User: What surface does this minibinder cover on its target, a thioesterase domain-containing protein from Gammaproteobacteria?

Target: MKNSNFNDDIGLALVGMVDDQYVVELMVEERHKNVNGTVHGGVLCTILDAAMARAYFGSLPEEKRLGVTLEMKINFLKPSTAGKLVGYGVLTNGTRRTGFVEGVIKNEAGQLVAKASGTMMLLAQVEA

Starting binder: SREELYRLLRRYVAEQLGRPELAALPPDYPGASFRLKGDRFYAYQEGRPEIEYPVADLLAAIQ

Folding the sequences together gives this model.
């Protein structure tokens, strides 16, 4: 499943499925930071959304990989100012059209930067 | 790290399959995918059976 233009523009790298978690990475740059010098919450949300969505959609046949995030709740736990951020997404419960997913972001020291839970939904396909 | 191991194994296996370009593409590029789980590495190509490799065998071959 191709990376989105927005994720590419922000510099999000897709790693892949490792130990049943979908892994993504972002190298922190100045353009990711808010006026306080820490990584913008929207950037952390983007990392989590990509990892969590691909944990569900990436496990499906290619013709069924069209869907949306219905909801996400994020806890921002530790500020980040530099280095690599790693997002991990995991499918915790899946149905035919929905997936309950969880995600975390860790820094290079392995510390938890943010965590999230959310619901992904498949969009209807016109032809199978 | 497990992520660095994933990337190393993916590059090596993509080369062995005659598809070195897969190492630079998204990990779930259409028609091909790779995954690392425990001490096994898996390579899938559309139209072919999934191949399972012991990680230890791949590491020995890379050295």
């Amino acid at each position: 499943m191709k990376n989105s233009n927005f994720n590419d523009d922000i510099g999000l790298a897709l790693v892949g499925m490792v130990d049943d978690q979908y892994v993504v990475e972002l190298m922190v740059e100045e353009r990711h930071k808010n006026v306080n010098g820490t990584v913008h919450g929207g950037v952390l949300c983007t990392i989590l959304d990509a990892a969590m969505a691909r944990a569900y959609f990436g496990s499906l046949p290619e013709e069924k990989r069209l869907g949306v995030t219905l909801e996400m709740k994020i806890n921002f736990l530790k500020p980040s100012t530099a280095g690599k951020l790693v997002g991990y997404g995991v499918l915790t419960n899946g149905t035919r059209r929905t997936g309950f997913v969880e995600g975390v972001i860790k820094n290079e020291a392995g510390q938890l930067v943010a965590k999230a839970s959310g619901t992904m939904m498949l969009l209807a396909q016109v032809e199978a | 790290s497990r992520e660095e191991l994933y990337r190393l194994l993916r590059r090596y296996v993509a080369e062995q399959l005659g598809r070195p370009e897969l190492a630079a593409l998204p990990p779930d590029y259409p028609g091909a995918s790779f995954r690392l789980k425990g001490d096994r590495f898996y390579a899938y190509q559309e139209g072919r059976p999934e191949i399972e490799y012991p990680v230890a065998d791949l590491l020995a071959a890379i050295q």

Expert: It covers a largely nonpolar stretch of target strand, Leu14 to Val18, and nearby charged residues, including Asp19, Asp20, Glu25 and Arg54. The binder's first helix lies on this patch, a loop reaches toward the target's N-terminus, and its first strand pairs with the target backbone. All structures and outcomes here come from computation, not measurement.

User: The first step is P26F. What happens?

Expert: It is predicted to be strongly deleterious. The binder's Pro26 only grazes target Met1, Asn3 and Leu14, yet with phenylalanine no reliable pose emerges. Proline may be shaping this loop. The starting design remains the running best.

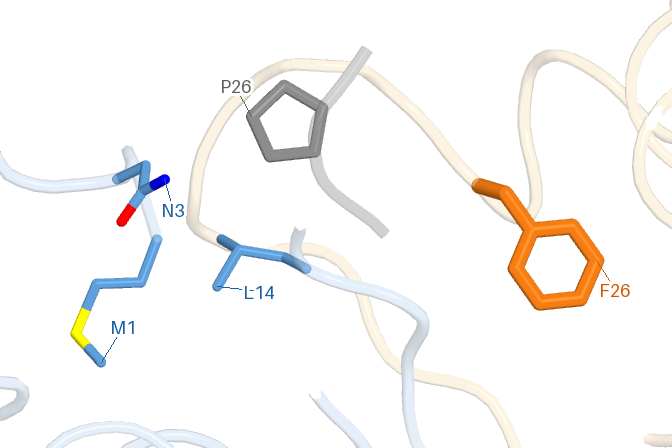
P26F overlaid on the earlier pose, with the old side chain gray, the new one orange, and target Met1, Asn3 and Leu14 blue. Throughout, dashed lines are the polar contacts of just the one model drawn; the description keeps to bonds found in a majority of the models.

User: What about D28A+P30I?

Expert: Predicted binding is much weaker, and the binder cannot be placed confidently. Its Asp28 hydrogen-bonds to target Met1 and Tyr22 and pairs with Arg54, while its Pro30 rests against target Glu62. Losing the carboxylate is a plausible cause, though neither substitution is isolated.

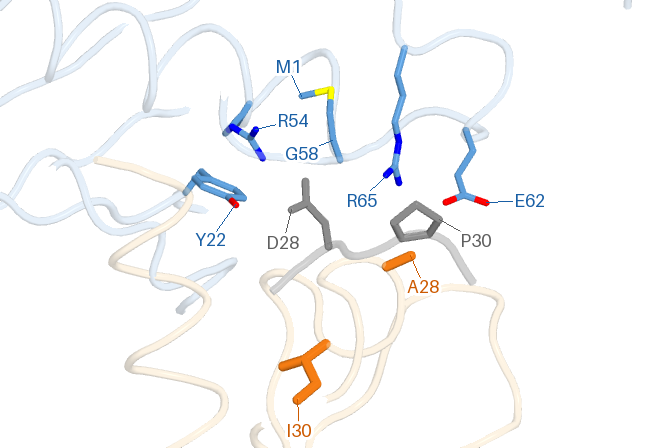
D28A+P30I on the earlier pose, with target Met1, Tyr22, Arg54 and Glu62.

User: And Y6D?

Expert: This is expected to hurt badly, leaving no dependable pose. The binder's Tyr6 covers target Val15, Gly16 and Val18, a nonpolar surface that probably suits a broad ring far better than a short, charged side chain.

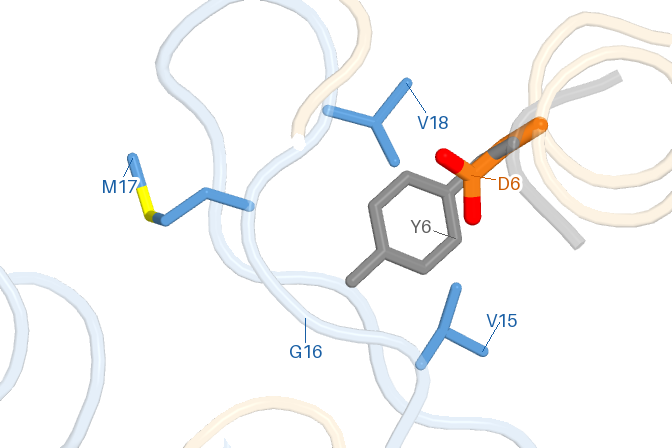
Y6D beside target Val15, Gly16, Met17 and Val18.

User: How does R2Y+P26L fare?

Expert: It is computed to be highly unfavorable. Tyrosine cannot reproduce the salt bridge from binder Arg2 to target Asp19, and leucine removes proline's constraint on the loop. Either could matter, but the pose is too uncertain to interpret.

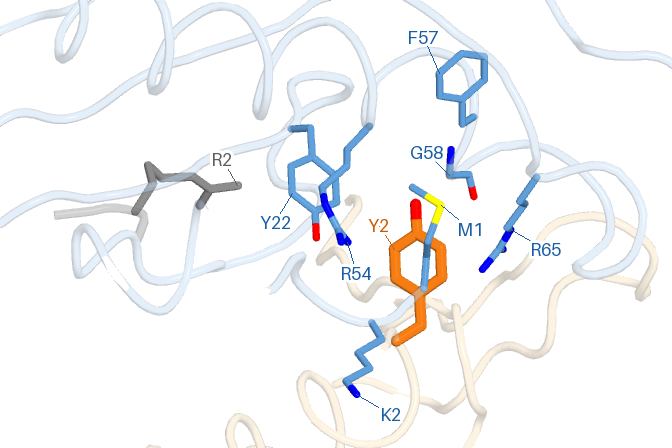
R2Y on the earlier pose, with target residues including Met1, Tyr22 and Arg54.

User: What does E3G do?

Expert: It is predicted to be neutral and is not kept. Binder Glu3 lies against target Val15 and Val23 and hydrogen-bonds to Tyr88, whereas glycine just brushes Val15. The glutamate's contacts therefore seem dispensable.

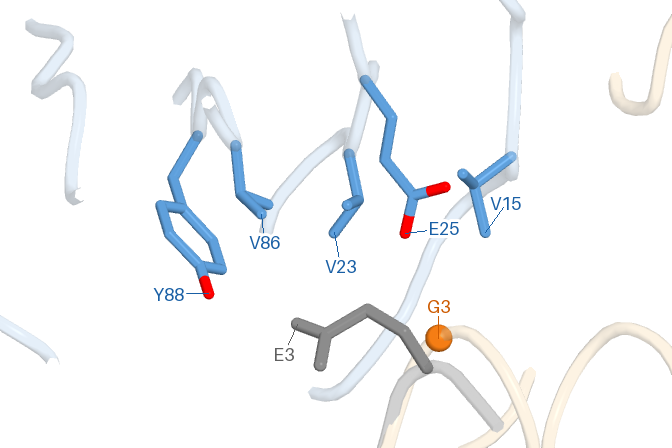
E3G near target Val15, Val23 and Tyr88.

User: And D28E+L36F?

Expert: Predicted binding is weaker. The binder's Phe36 preserves leucine's backbone hydrogen bonds to target Met17 and Asp19 and its contact with Val18. Binder Glu28, however, holds none of aspartate's contacts, suggesting that side-chain length matters there as well as charge.

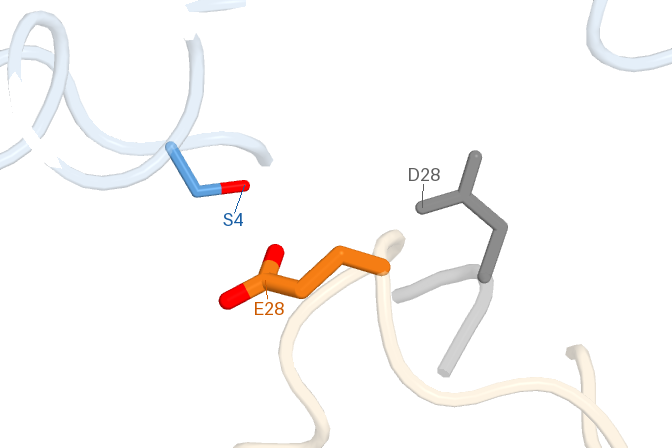
D28E near target Ser4, with the old binder on the new pose.

User: What comes of E3L+P27V+R35K+G38R?

Expert: Predicted binding is about the same, so the running best stands. The pose shifts: binder Leu3 meets target Val18, Val23 and Tyr88, while binder position 27 leaves the Leu14 to Gly16 stretch for target Asp8. The binder's Lys35 and Arg38 retain contacts with target Met17 and Asp19, respectively. Gains and losses may cancel.

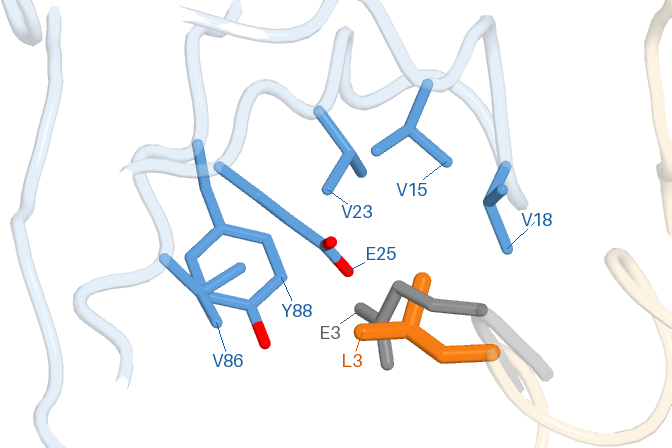
E3L near target Val18, Val23 and Tyr88.

User: How about Y29E+G38H?

Expert: This is expected to make little difference and is set aside. Binder position 29 trades a faint contact with target Met1 for one with Glu63. Binder His38 still bonds to target Asp19 through its backbone, so that bond does not require glycine.

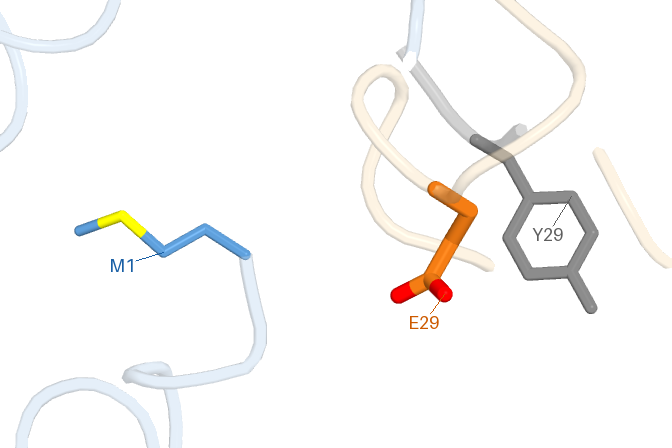
Y29E beside target Met1.

User: What about R7K?

Expert: It is predicted to be beneficial and becomes the running best. Binder Lys7 keeps arginine's salt bridge to target Glu25 and adds packing against Val15, despite approaching the like-charged Lys84. Binder Glu4 pairs with that lysine, though it nears target Glu25, and binder Arg10 bonds to the backbone of target Val15. The smaller cation may let the helix settle better.

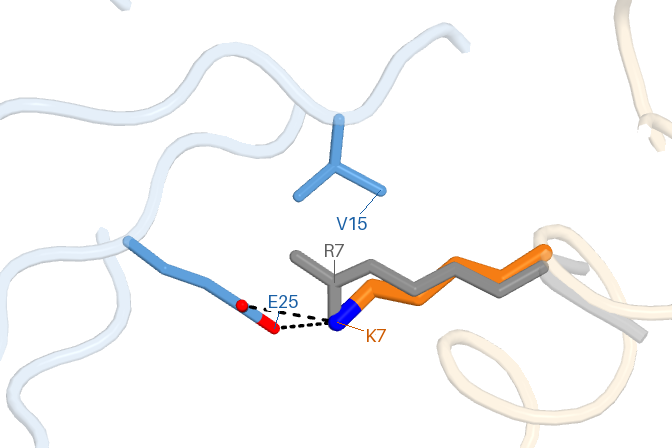
R7K beside target Val15 and Glu25.

User: And Y6K+D28Q+Y29D+G38N?

Expert: The combination is computed to be very unfavorable, with no trustworthy pose. It removes the binder's rings over target Val15 and Pro61, along with the charge facing Arg54. Losing binder Tyr6 may be enough, judging from Y6D, but the effects are entangled.

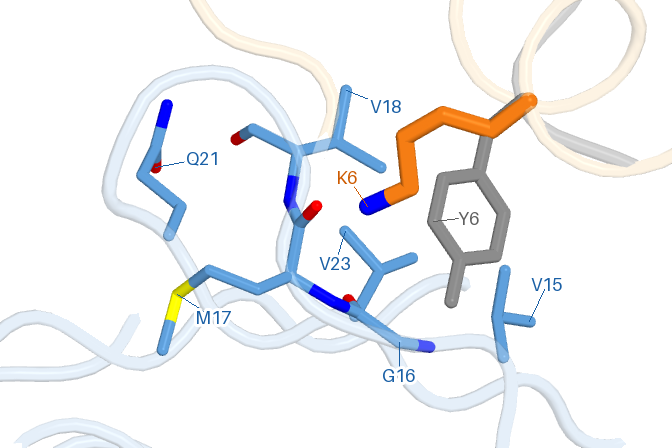
Y6K on the earlier pose, with target Val15, Gly16 and Val18.

User: What does E3I+A24D+L25P+S33F do?

Expert: Predicted binding is stronger, and all four substitutions carry forward. Binder Ile3 sits against target Val23 and Tyr88 without glutamate's hydrogen bond, plausibly a better match for these hydrophobic neighbors. Binder Phe33 newly grazes target Gly58, while binder positions 24 and 25 still lack lasting contacts. The contacts do not single out a cause.

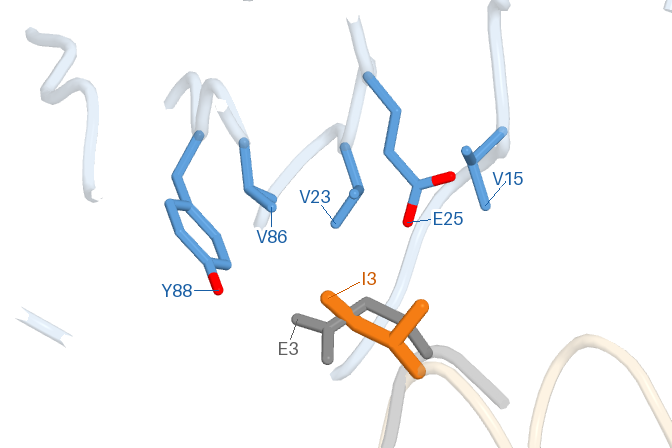
E3I near target Val15, Val23 and Tyr88.

User: How does P26S+Y44R compare?

Expert: It is predicted to be neutral, leaving the running best in place. Binder Arg44 exchanges tyrosine's packing against target Pro61 for a salt bridge with Glu63 and a bond to the Leu60 backbone. Binder Ser26 skims target Arg54, whose salt bridge to binder Asp28 disappears, perhaps offsetting the gain.

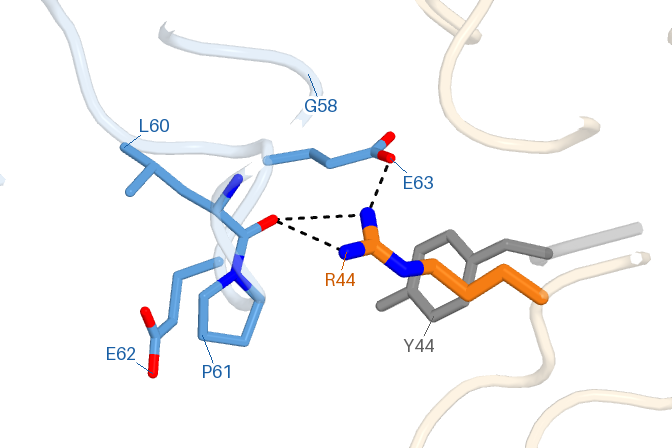
Y44R near target Leu60, Pro61 and Glu63.

User: And P26F+A32V?

Expert: This step is computed to be favorable and gives the new running best. In a shifted pose, binder Phe26 lies against target Gly11, Leu12 and Ala13, replacing proline's glancing contacts. Binder Pro25 now meets target Ala13 and forms a backbone hydrogen bond with Leu14, while binder Phe33 settles on target Gly58.

Since P26F alone is predicted to be strongly deleterious in the starting design, context evidently matters. The binder's Pro25, or its Val32, which has no steady target contact, may help position the loop.

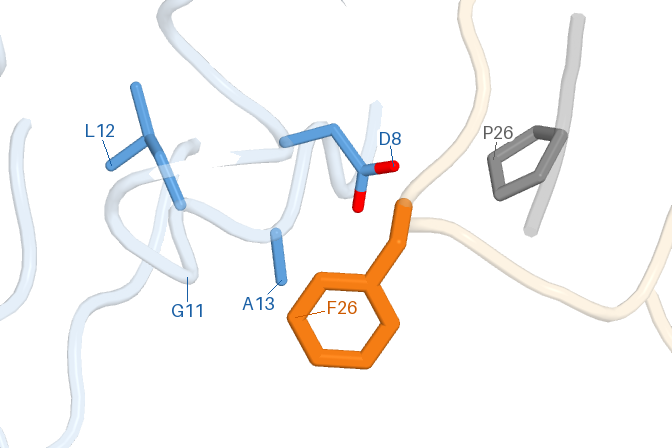
P26F with target Asp8, Gly11, Leu12 and Ala13, the old binder overlaid on the new pose.

User: What about K7H?

Expert: It is expected to hurt. Binder His7 still touches target Val15 but loses the salt bridge to Glu25, probably because histidine is shorter and mostly uncharged. The backbone bond from binder Pro25 to target Leu14 also goes.

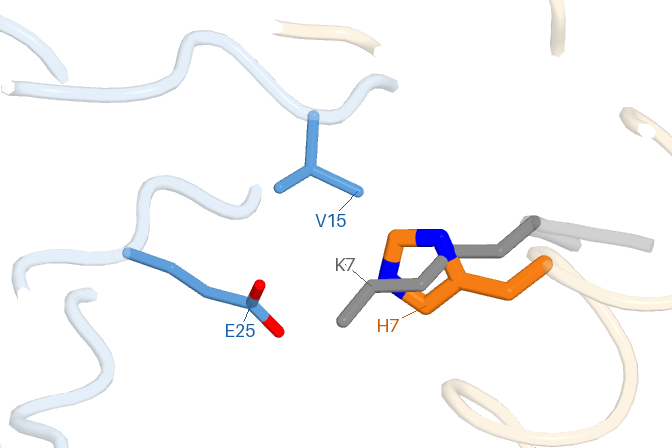
K7H beside target Val15 and Glu25.

User: How does P25L+F26P+Y29H+K37D fare?

Expert: Predicted binding is far weaker. The binder loop releases target Gly11 to Ala13 and its backbone bond to Leu14, although binder Pro27 regains packing nearby. Binder Asp37 also replaces a salt bridge to target Asp20 with a negative charge beside Asp19 and Asp20. Repulsion probably compounds the loop's losses.

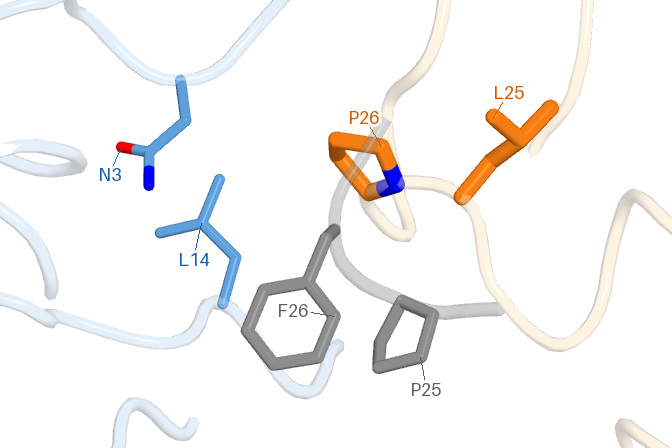
F26P+P25L near target Asn3 and Leu14, with the old binder on the new pose.

User: And F26P+S33F's reversal, that is, F26P+F33S?

Expert: The pair is predicted to be deleterious. Binder Pro26 makes no lasting contact, and binder Ser33 gives up target Met17 and Gly58, merely brushing Pro61. The binder's unchanged Pro25 also lets go of target Ala13 and Leu14, suggesting that one or both rings hold the loop in place.

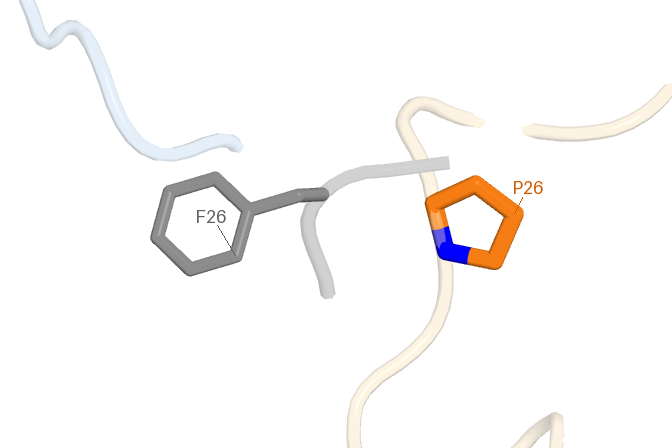
F26P with the old binder on the new pose and no target residue close enough to draw.

User: What comes of P25Q+F26P+F33S+R48Q?

Expert: It is computed to be unfavorable. The pose moves, and binder Pro26 meets target Leu14, but binder Gln25 and Ser33 lose their predecessors' contacts, and position 48 remains unengaged. The salt bridge to target Arg54 breaks too. New hydrogen bonds to target Met1 and Glu62 apparently cannot compensate.

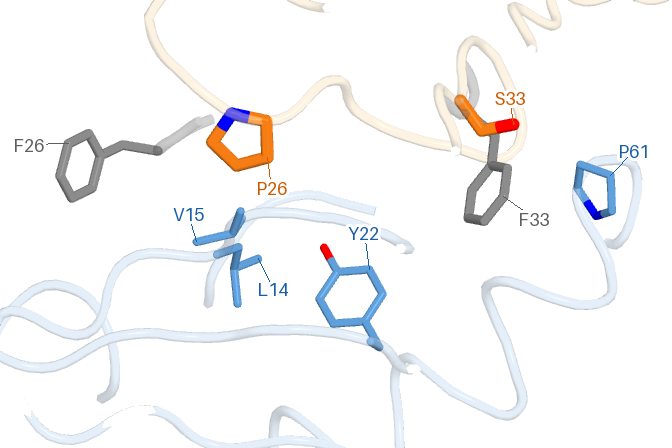
F26P+F33S with target Leu14, Val15, Tyr22 and Pro61, the old binder overlaid on the new pose.

User: How about R2F+R10F+F26L+L36M?

Expert: This is expected to hurt severely, and the binder's placement becomes uncertain. Phenylalanines can replace neither binder Arg2's salt bridge to target Asp19 nor binder Arg10's bond to the target Val15 backbone. The ring against target Gly11 to Ala13 is removed as well, so no single substitution can be blamed.

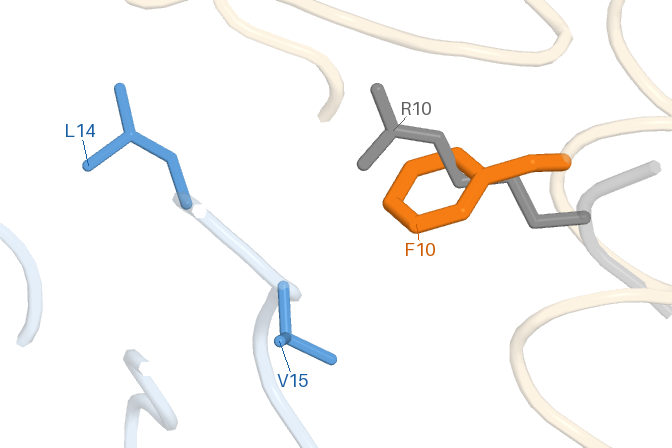
R10F on the earlier pose, with target Leu14 and Val15.

User: And I3V+G38P?

Expert: It is predicted to be strongly deleterious. The binder's smaller Val3 keeps target Val23 but loses Tyr88, and binder Pro38 loses the backbone bond to target Asp19. Arginine and histidine both preserve that bond, so proline's rigidity or missing amide hydrogen may be responsible. Binder Pro25 also parts from target Ala13 and Leu14.

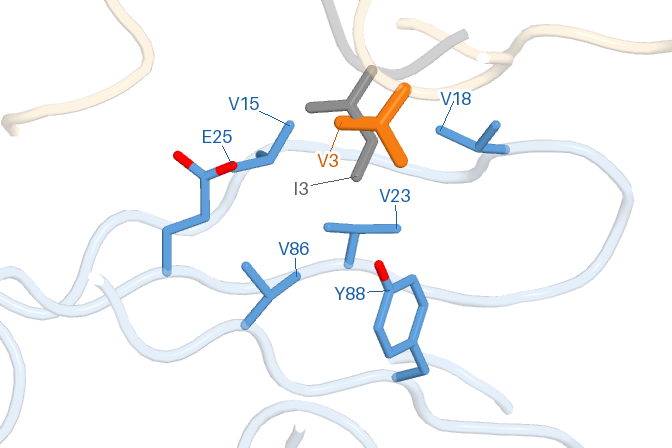
I3V near target Val15, Val23 and Tyr88.

User: Which design is best overall?

Expert: The one carrying E3I+R7K+A24D+L25P+P26F+A32V+S33F. Its predicted binding is much stronger than the starting design's, and its interface is modelled with confidence.

Final binder: SRIELYKLLRRYVAEQLGRPELADPFPDYPGVFFRLKGDRFYAYQEGRPEIEYPVADLLAAIQ

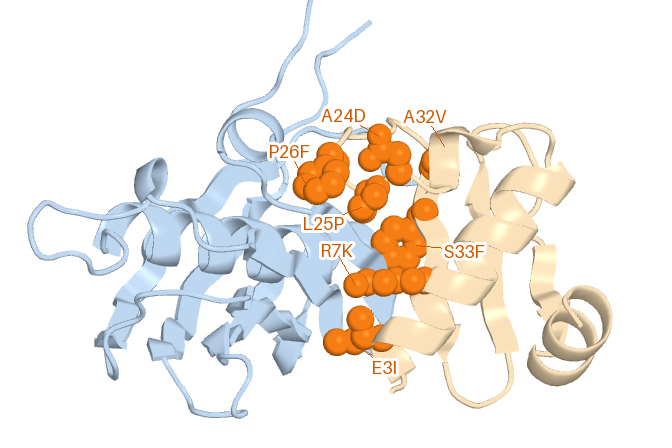
The whole final complex, with the target pale blue, the binder pale orange and side chains that differ from the start as orange spheres.

User: What does this target want from a binder?

Expert: The predictions favor nonpolar cover for the target's strands, bordered by complementary charges. On the binder helix, that means tyrosine at 6 over target Val15 to Val18, and lysine at 7 reaching target Glu25. Binder position 3 is tolerant, with isoleucine fitting target Val23 and Tyr88. The binder's Pro25, Phe26 and Phe33 appear to work as a group, alongside Val32, bringing the loop onto target Gly11 to Leu14.

They also favor retaining the backbone bonds from binder positions 36 and 38 to target Met17 and Asp19. Binder Arg2 and Lys37 suit target Asp19 and Asp20, binder Arg10 bonds to the target backbone, and binder Asp28 suits target Arg54, though this evidence comes from combined substitutions. The predictions argue against a charge at binder position 6 or histidine at 7 and, less directly, against an acid at 37 or proline at 38.